The binder covers a patch of the target where strands meet loops. The middle of the patch offers nonpolar and aromatic surface, while positively charged side chains sit around it. A good partner therefore has to cover greasy surface and also cope with charge.

The target is a signal peptide protein from Alcanivoracaceae, and the sequence shown may be one domain of it. The binder is a 77-residue minibinder. Structures and outcomes alike are model predictions here; nothing has been measured in an experiment.

Target sequence: MLKVLASSVLLLMSVYAYAGADAIQGIWETEDGGYVYIHQQGDTWVGTAVGSRDGVHRYDNENPDEKLRGRRLLGVDVVTGLKYDGDDRWDDGKVYSPDNGKTYDLSAELKDQDTLKVRGYIGVSLLGRSQTWQRIDESAPHVQKEFLQ

Starting binder sequence: ESFKERAEKLFADFSREEKKVEAEYALRVAESFQRDLQAAAASGSGSSSSSSSGGFLSLDELAEAIYELRKMLASLQ

In silico complex, binder last:
Amino acid sequence: MLKVLASSVLLLMSVYAYAGADAIQGIWETEDGGYVYIHQQGDTWVGTAVGSRDGVHRYDNENPDEKLRGRRLLGVDVVTGLKYDGDDRWDDGKVYSPDNGKTYDLSAELKDQDTLKVRGYIGVSLLGRSQTWQRIDESAPHVQKEFLQ
Amino acid sequence: ESFKERAEKLFADFSREEKKVEAEYALRVAESFQRDLQAAAASGSGSSSSSSSGGFLSLDELAEAIYELRKMLASLQ
């Protein structure tokens, strides 16, 4: 009797732990070598810059707000507002590109546990480009763990 | 996949009028964004976006999109 109840609870918790919306959480390496930590903030998902493959500090020198120019990119929320849409998809987000100071609309789809296809676009999805981001572990070189709250 | 291929897939089930409306909107958005990127490059900020790469939509990709959208609209007259 007790073993059967414990087995049922364990199965439910395992299924819940792998369920939908939380699957995007983690550290993702972008195509240009940046590290983005995707985590939940309220009912949306944000992505915080937490390092880079080469370990070089980068700065937000193209930001349209003059008061923010010169800040380090580390700790900046470069992805905001992603909402789970079912079927391993998140939509309605924004992504900031520090290279040109522009913000794009963002959608994302998990292709597998470790592969996130993201699409940045303006206005309509047709005007954009997709990238593939790879999941990395927090022990990877140059991950700034203090930003992984 | 090229811009033309993506546009053909997106519009496959659209009526002629729906294609025209959506292509006109997309063209206006693309031309506005192109002007913004070109203005930033002209200011001499040293931004990498002025070199054809950057973010999720480069000047080269915008030029291709604008060309194909204008061509599509001309064919829908």

In the starting design, helix 1 of the binder lays Phe3, Ala7 and Leu10 against the target's Leu126. Helix 2 brings Tyr25 to Val124, Val29 to Ile122 and Leu127, and Phe33 to Lys102, Tyr104 and Ile122. In the loop before helix 4, Phe56 covers Val95, Tyr104, Gly120 and Gln131. Glu61, on helix 4, forms a salt bridge with Arg129.

## Variant 1: S45R + F56W

S45R and F56W both fall in binder loops. Together they are predicted to improve binding, and this variant becomes the best design so far. Phe56 already lies on the target's strands; Trp56 keeps those contacts and adds Val118, Arg119 and Trp133. Ser45 has only a slight contact with Glu62, whereas Arg45 comes near the like-charged Arg69. The larger aromatic surface of Trp56 is a likely contributor, though the pair is not separated.

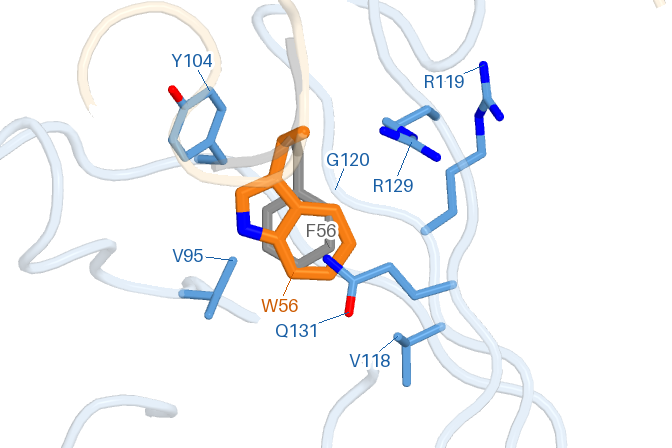
Close-up of F56W, with the old side chain gray, the new one orange and target residues including Tyr104, Val118, Arg119 and Gln131 blue. Throughout, dashed lines are the polar contacts of just the one model drawn; a bond that most other predictions lack is treated as absent in the text.

## Variant 2: A26I + G55L + W56L

A26I is on helix 2, while G55L and W56L are neighbors in the loop. Predicted binding is far weaker, so the best design so far stays as it was. Leu56 keeps only Tyr104 from the broad set of target residues that Trp56 covers. Leu55 and Ile26 gain nonpolar contacts, but the pose shifts, and Tyr25, Phe33 and Leu37 lose theirs with Val124 and Lys102. Losing the large aromatic side chain at 56 probably matters, although three mutations share the result.

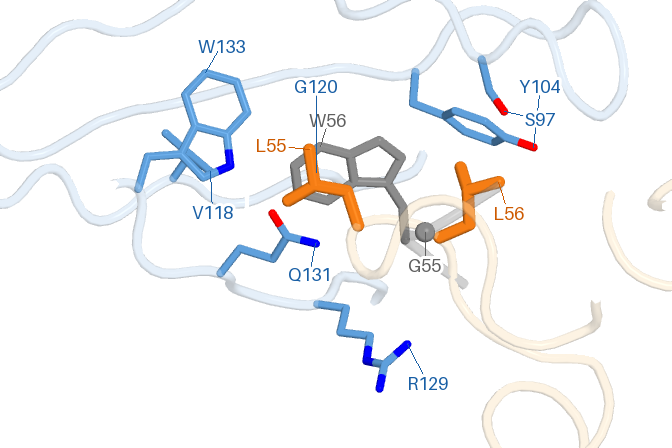
Close-up of W56L and G55L, with target residues including Tyr104, Val118, Gly120 and Trp133.

## Variant 3: S32K + L57I

S32K is on helix 2 and L57I is in the loop beside Trp56. Predicted binding is essentially unchanged, and the mutations are not carried forward. Neither Ser32 nor Lys32 has a steady contact with the target. Leu57 touches Ile122, Leu127 and Gly128, while Ile57 keeps only Leu127. Nearby, the backbone hydrogen bond of Gly55 moves from Gln131 to Arg129, and those of Ser53 and Gly54 are lost. Ile57 is still nonpolar, which may be why the change is tolerated.

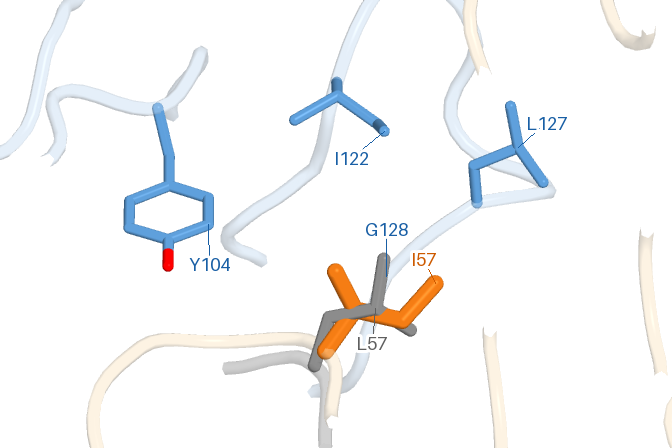
Close-up of L57I, with the target's Tyr104, Ile122, Leu127 and Gly128.

## Variant 4: Y25H + S53A

Y25H is on helix 2 and S53A on the short helix 3. The pair is predicted to impair binding, and the best design so far is kept. Tyr25 rests against the target's Val124, but His25 makes only slight contact there. The backbone of Ser53 hydrogen-bonds to Tyr104; Ala53 lacks that bond and lightly touches Arg129. A smaller, more polar ring probably suits nonpolar Val124 less well, but the share of each mutation is unknown.

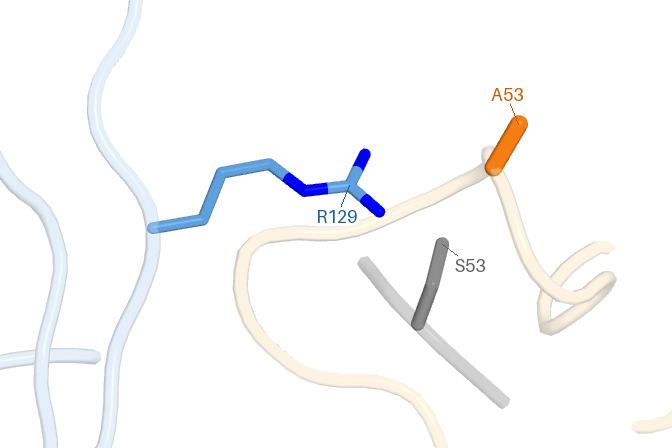
Close-up of S53A near the target's Arg129, with the old binder laid onto the new pose.

## Variant 5: F3L + A26L + R45I

F3L is on helix 1, A26L on helix 2 and R45I in a loop. Computed binding goes down by a large margin, and none of the three is kept. Leu3 still meets the target's Leu126, and Leu26 gains firm contact with Val124 and Leu127. Around it, however, Tyr25 loses Val124, while Val29 and Ala30 lose Leu127. Ile45 has no steady contact. The bulkier Leu26 may displace its neighbors, though the other two mutations could also contribute.

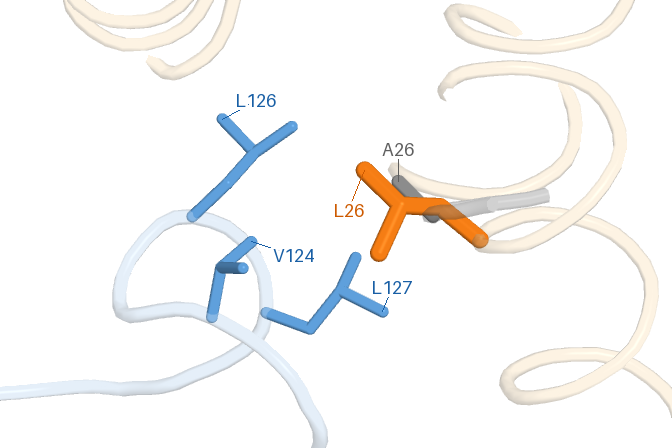
Close-up of A26L, with the target's Val124, Leu126 and Leu127.

## Variant 6: L10Y + S53G + E61D

L10Y is on helix 1, S53G on helix 3 and E61D on helix 4. Predicted binding is stronger, and this variant becomes the best design so far. Tyr10 stays against the target's Leu126, now joined by Phe11, while Ala26 reaches Leu127. The backbone of Gly53 keeps its hydrogen bond to Tyr104 and adds one to Asn100. Asp61, like Glu61, is only lightly in touch with Arg129. Larger nonpolar coverage near Leu126 may help, but the three mutations cannot be told apart.

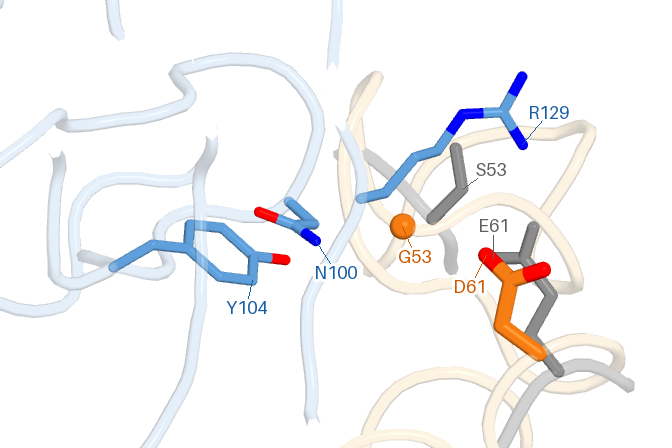
Close-up of S53G and E61D, with the target's Asn100, Tyr104 and Arg129.

## Variant 7: A40M + G46L

A40M is on helix 2, and G46L is in the loop that follows it. The pair is predicted to be helpful, and it replaces the best design so far. Ala40 has no steady contact, whereas Met40 lies against the target's Glu62 and Asn100. Gly46 only grazes Glu62; Leu46 settles on Asn100. Asp36 also gains a salt bridge with Lys102, and Tyr25 now touches Gly123. The added contact around Asn100 is a plausible reason, shared between the two mutations.

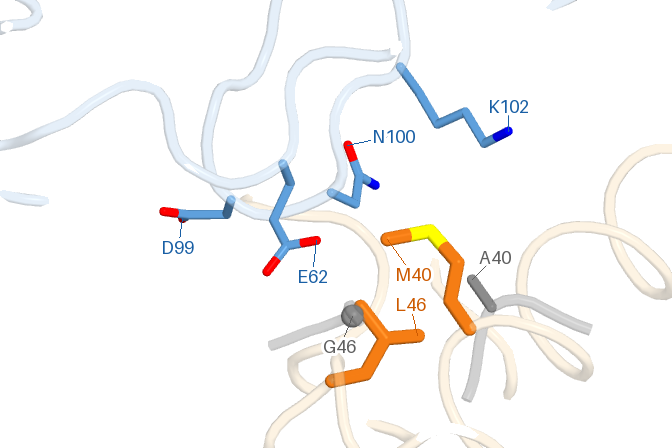
Close-up of A40M and G46L, with the target's Glu62, Asp99, Asn100 and Lys102.

## Variant 8: A7V + G54M

A7V is on helix 1, and G54M is in the loop before Trp56. Predicted binding is weaker, so the best design so far remains. Val7 makes firmer contact with the target's Leu126 than Ala7 does, and Met54 sits against Ser97. Meanwhile Phe11 loses Leu126, Ala26 loses Leu127, and the backbone of Ser52 loses its hydrogen bond to Asn100. With contacts both gained and lost, the interface does not clearly explain the drop.

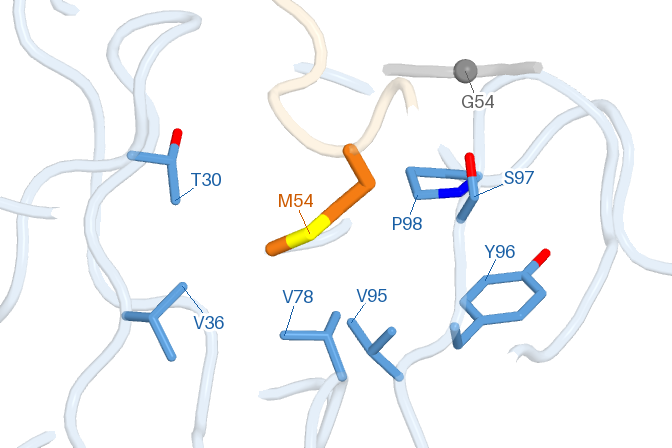
Close-up of G54M, with the old binder laid onto the new pose and target residues including Val95, Ser97 and Pro98.

## Variant 9: Y25E + F33S

Both mutations, Y25E and F33S, are on helix 2. They are predicted to be very harmful, and the best design so far is unchanged. Tyr25 lies on the target's Gly123 and Val124, where Glu25 finds no steady contact. Phe33 covers Lys102, Tyr104 and Ile122, while Ser33 has only faint contact with Lys102 and Ile122. Replacing two aromatic side chains with a charged one and a small polar one likely strips away nonpolar coverage. The variant does not show which loss costs more.

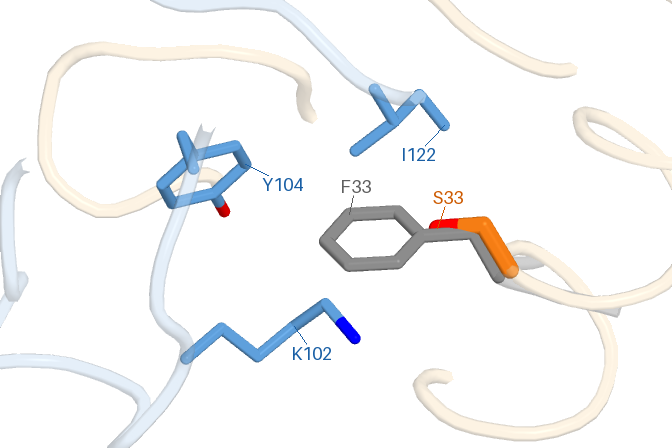
Close-up of F33S, with the target's Lys102, Tyr104 and Ile122.

## Variant 10: M40Y + L69I

M40Y is on helix 2 and L69I on helix 4. The pair is predicted to be harmless, with binding about the same, and is not adopted. Met40 touches the target's Glu62 and Asn100; Tyr40 keeps Asn100 and exchanges Glu62 for Lys102. Leu69 brushes Leu126 and Leu127, and Ile69 retains only the slight touch on Leu127. One set of contacts at position 40 may simply stand in for the other.

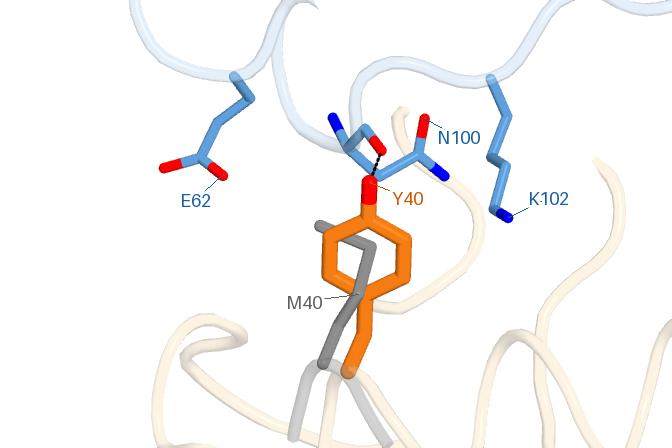
Close-up of M40Y, with the target's Glu62, Asn100 and Lys102.

## Variant 11: Y10F + G55I

Y10F is on helix 1 and G55I in the loop next to Trp56. Predicted binding is reduced, and the best design so far carries on. Phe10 lies against the target's Leu126 just as Tyr10 does. At position 55, the backbone hydrogen bond moves from Gln131 to Arg129. Ala26 loses Leu127, and the backbone of Ser52 loses its bond to Asn100. These contacts do not settle why binding falls, or which mutation is responsible.

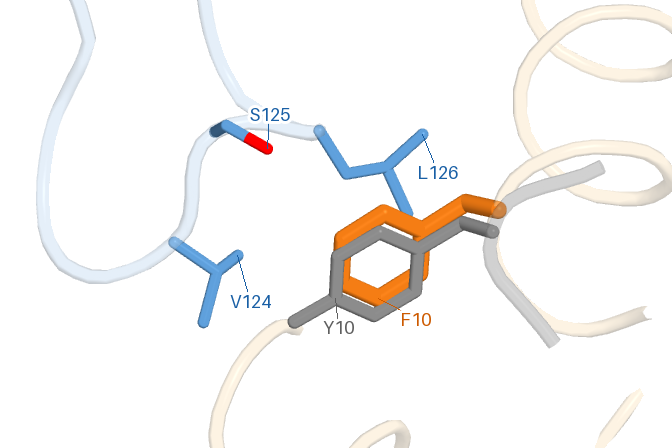
Close-up of Y10F, with the target's Val124, Ser125 and Leu126.

## Variant 12: R6Y + Y10V + F33W

R6Y and Y10V are on helix 1, and F33W is on helix 2. Together they are predicted to impair binding, and none is retained. Arg6 sits near the like-charged Arg119 of the target; Tyr6 instead contacts Arg119 and Leu126 and hydrogen-bonds to Ser125. Val10 still reaches Leu126, and Trp33 meets the same three residues as Phe33. Tyr25 loses Gly123. The smaller Val10 may cover less of Leu126, but the contacts leave much of the result open.

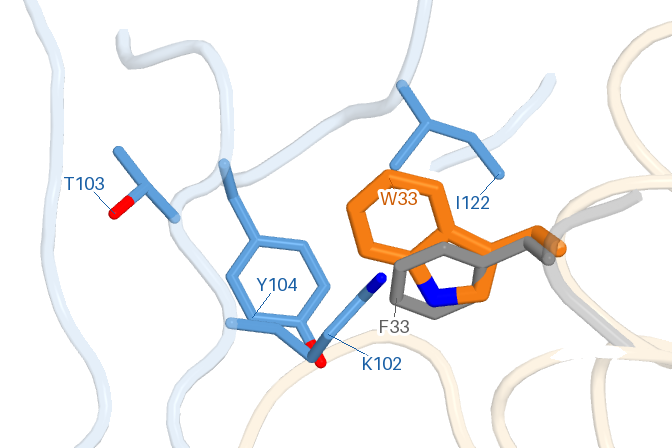
Close-up of F33W, with the target's Lys102, Thr103, Tyr104 and Ile122.

## Variant 13: D36Q + G53F

D36Q is on helix 2 and G53F on helix 3. Computed binding stays about level, and the best design so far is kept. Asp36 forms a salt bridge with the target's Lys102, which Gln36 replaces with a hydrogen bond and close contact. Phe53 gives up the backbone bond to Tyr104 and lands among other target residues, including Tyr35, Val36, Leu73 and Pro98. Arg45 loses contact with Glu62. Gains and losses may roughly cancel.

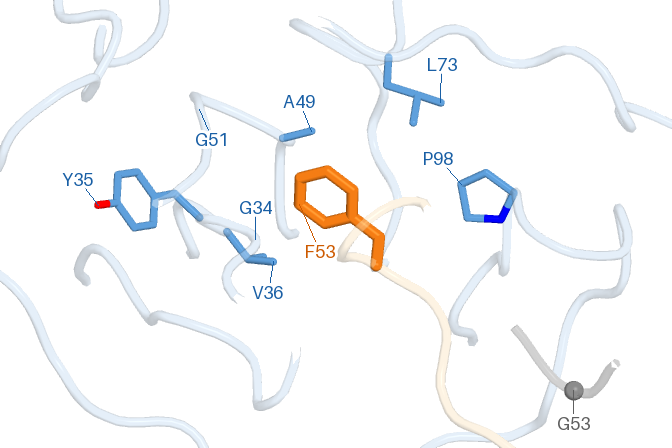
Close-up of G53F, with the old binder laid onto the new pose and target residues including Tyr35, Val36, Leu73 and Pro98.

## Variant 14: A7T + D36S

A7T is on helix 1 and D36S on helix 2. Predicted binding is unchanged, to within a small margin, and neither mutation is carried forward. Thr7 touches the target's Leu126 as lightly as Ala7 does. Ser36 gives up the salt bridge with Lys102 but hydrogen-bonds to the same residue. A polar partner for Lys102 may be enough here, even without a full negative charge.

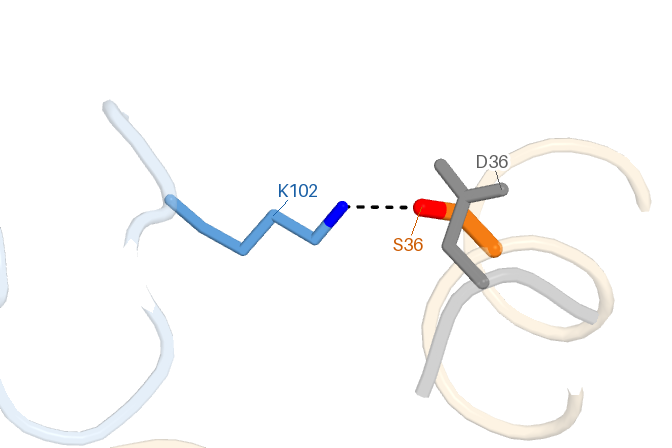
Close-up of D36S, with the target's Lys102.

## Variant 15: R6L + L69R

R6L is on helix 1 and L69R on helix 4. Binding is predicted to be weaker, so the best design so far stands. Leu6 removes the like charge near the target's Arg119 but has only light contacts in its place. Arg69 lies on Leu126, while Phe3 leaves Leu126 for Arg129. Placing a charged side chain against nonpolar Leu126 is a possible cause, though R6L may also play a part.

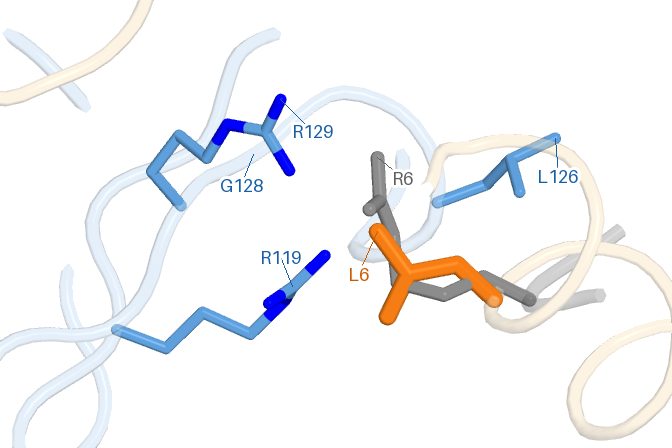
Close-up of R6L, with the target's Arg119, Leu126, Gly128 and Arg129.

## Variant 16: A7L + E22A

A7L is on helix 1 and E22A on helix 2. Neither a gain nor a loss of note is predicted, and the mutations are dropped. Leu7 makes firm contact with the target's Leu126, where Ala7 has little. Glu22 only skims Val124, and Ala22 has no steady contact. Phe11, Tyr25 and Ala26 each lose a contact, with Leu126, Gly123 and Leu127 respectively. The new coverage by Leu7 may be offset by these losses.

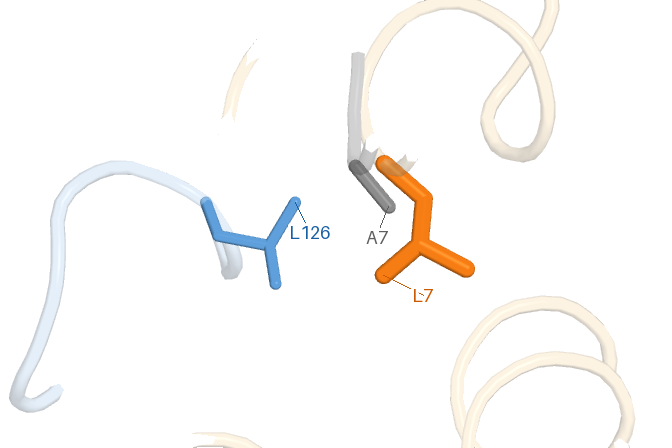
Close-up of A7L, with the target's Leu126.

## Variant 17: R6M + G53T

R6M is on helix 1 and G53T on helix 3. Predicted binding holds steady, and the best design so far does not change. Met6 removes the like charge beside the target's Arg119 yet makes only light contacts. Thr53 touches Asn100, and its backbone hydrogen bond moves from Tyr104 to Ser97. Leu46 loses Asn100 and Arg45 loses Glu62, while the backbone of Gly54 gains bonds to Asp99 and Gln131. This exchange of contacts may balance out.

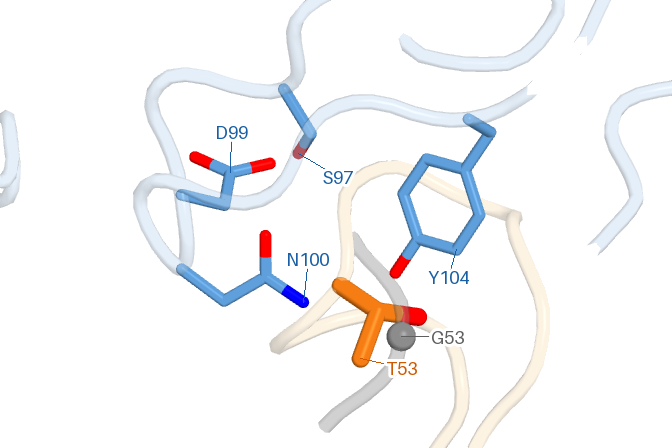
Close-up of G53T, with the target's Ser97, Asp99, Asn100 and Tyr104.

## Variant 18: V29H + M40T

Both V29H and M40T are on helix 2. The result is predicted to be neutral, and neither is kept. Val29 rests on the target's Ile122 and Leu127; His29 gives up both and meets Gly123. Thr40 loses Glu62 and Asn100 but hydrogen-bonds to Lys102. The new polar contact may compensate for some lost coverage, although the pair cannot show how much each position contributes.

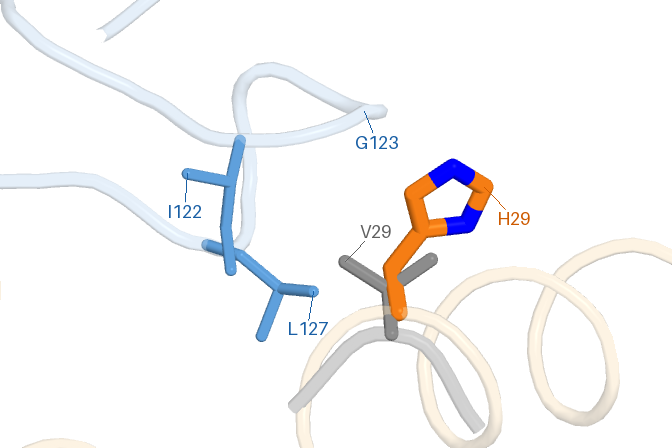
Close-up of V29H, with the target's Ile122, Gly123 and Leu127.

## Variant 19: L37F + L69F

L37F is on helix 2 and L69F on helix 4. Predicted binding goes down, and the best design so far is retained. Phe37 keeps the target's Lys102 and adds Asn100, while Phe69 firms up the contacts with Leu126 and Leu127. Yet Phe11 loses Leu126 and Ala26 loses Leu127. The mutated positions gain contact while binding is predicted to fall, so the contacts do not explain the result.

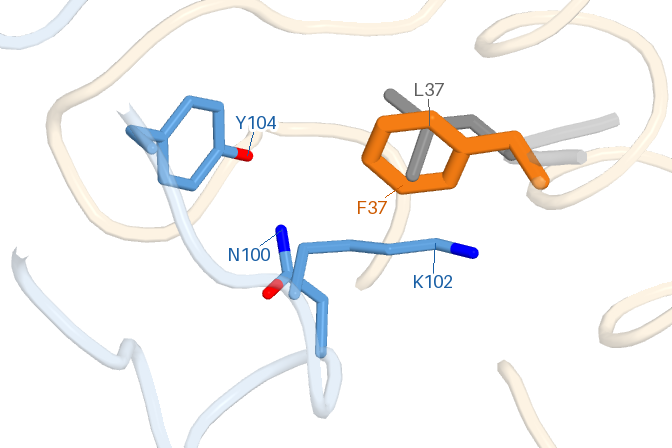
Close-up of L37F, with the target's Asn100, Lys102 and Tyr104.

## The final design

The overall best is variant 7, which carries L10Y, A40M, S45R, G46L, S53G, F56W and E61D. Its predicted binding is far stronger than that of the starting design.

Final binder sequence: ESFKERAEKYFADFSREEKKVEAEYALRVAESFQRDLQAMAASGRLSSSSSSGGGWLSLDDLAEAIYELRKMLASLQ

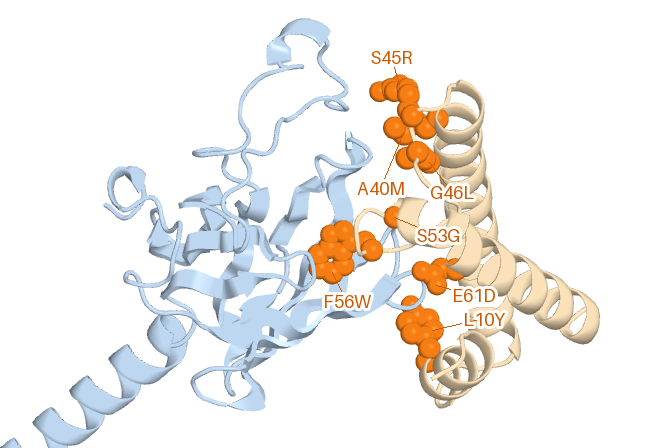
The whole final complex, with the target pale blue, the binder pale orange and the side chains that differ from the start as orange spheres.

## What this target wants from a binder

The predictions favor a large aromatic side chain at position 56, spread over the target's Tyr104, Val118, Gly120 and Trp133. Trp came in with a gain and Leu with a large loss, each alongside other mutations. On helix 2, they favor keeping Tyr25 against Val124 and an aromatic at 33 over Tyr104 and Ile122. Polar replacements at 25 accompany losses both times, and Trp33 shows no advantage over Phe33.

On helix 1, Tyr10 over Leu126 is the favored choice, since variants with Phe or Val there fare worse, though never as single mutations. Ala26 is best left small: both larger replacements appear in variants with large losses. Position 7 gains nothing from added bulk.

Around the edge, Met40 and Leu46 arrive together with a gain near Asn100, but Tyr or Thr at 40 does about as well. Position 36 needs something polar for Lys102, and Asp, Gln and Ser all seem to serve. Removing Arg6 brings no gain, despite its like-charged neighbor Arg119. Positions 29 and 57 tolerate the changes seen here.

The predictions advise against giving up aromatic coverage at the center, crowding position 26, or judging a mutation only by the contacts it adds. Because the mutations came in groups, each of these lessons is a lead to test one position at a time.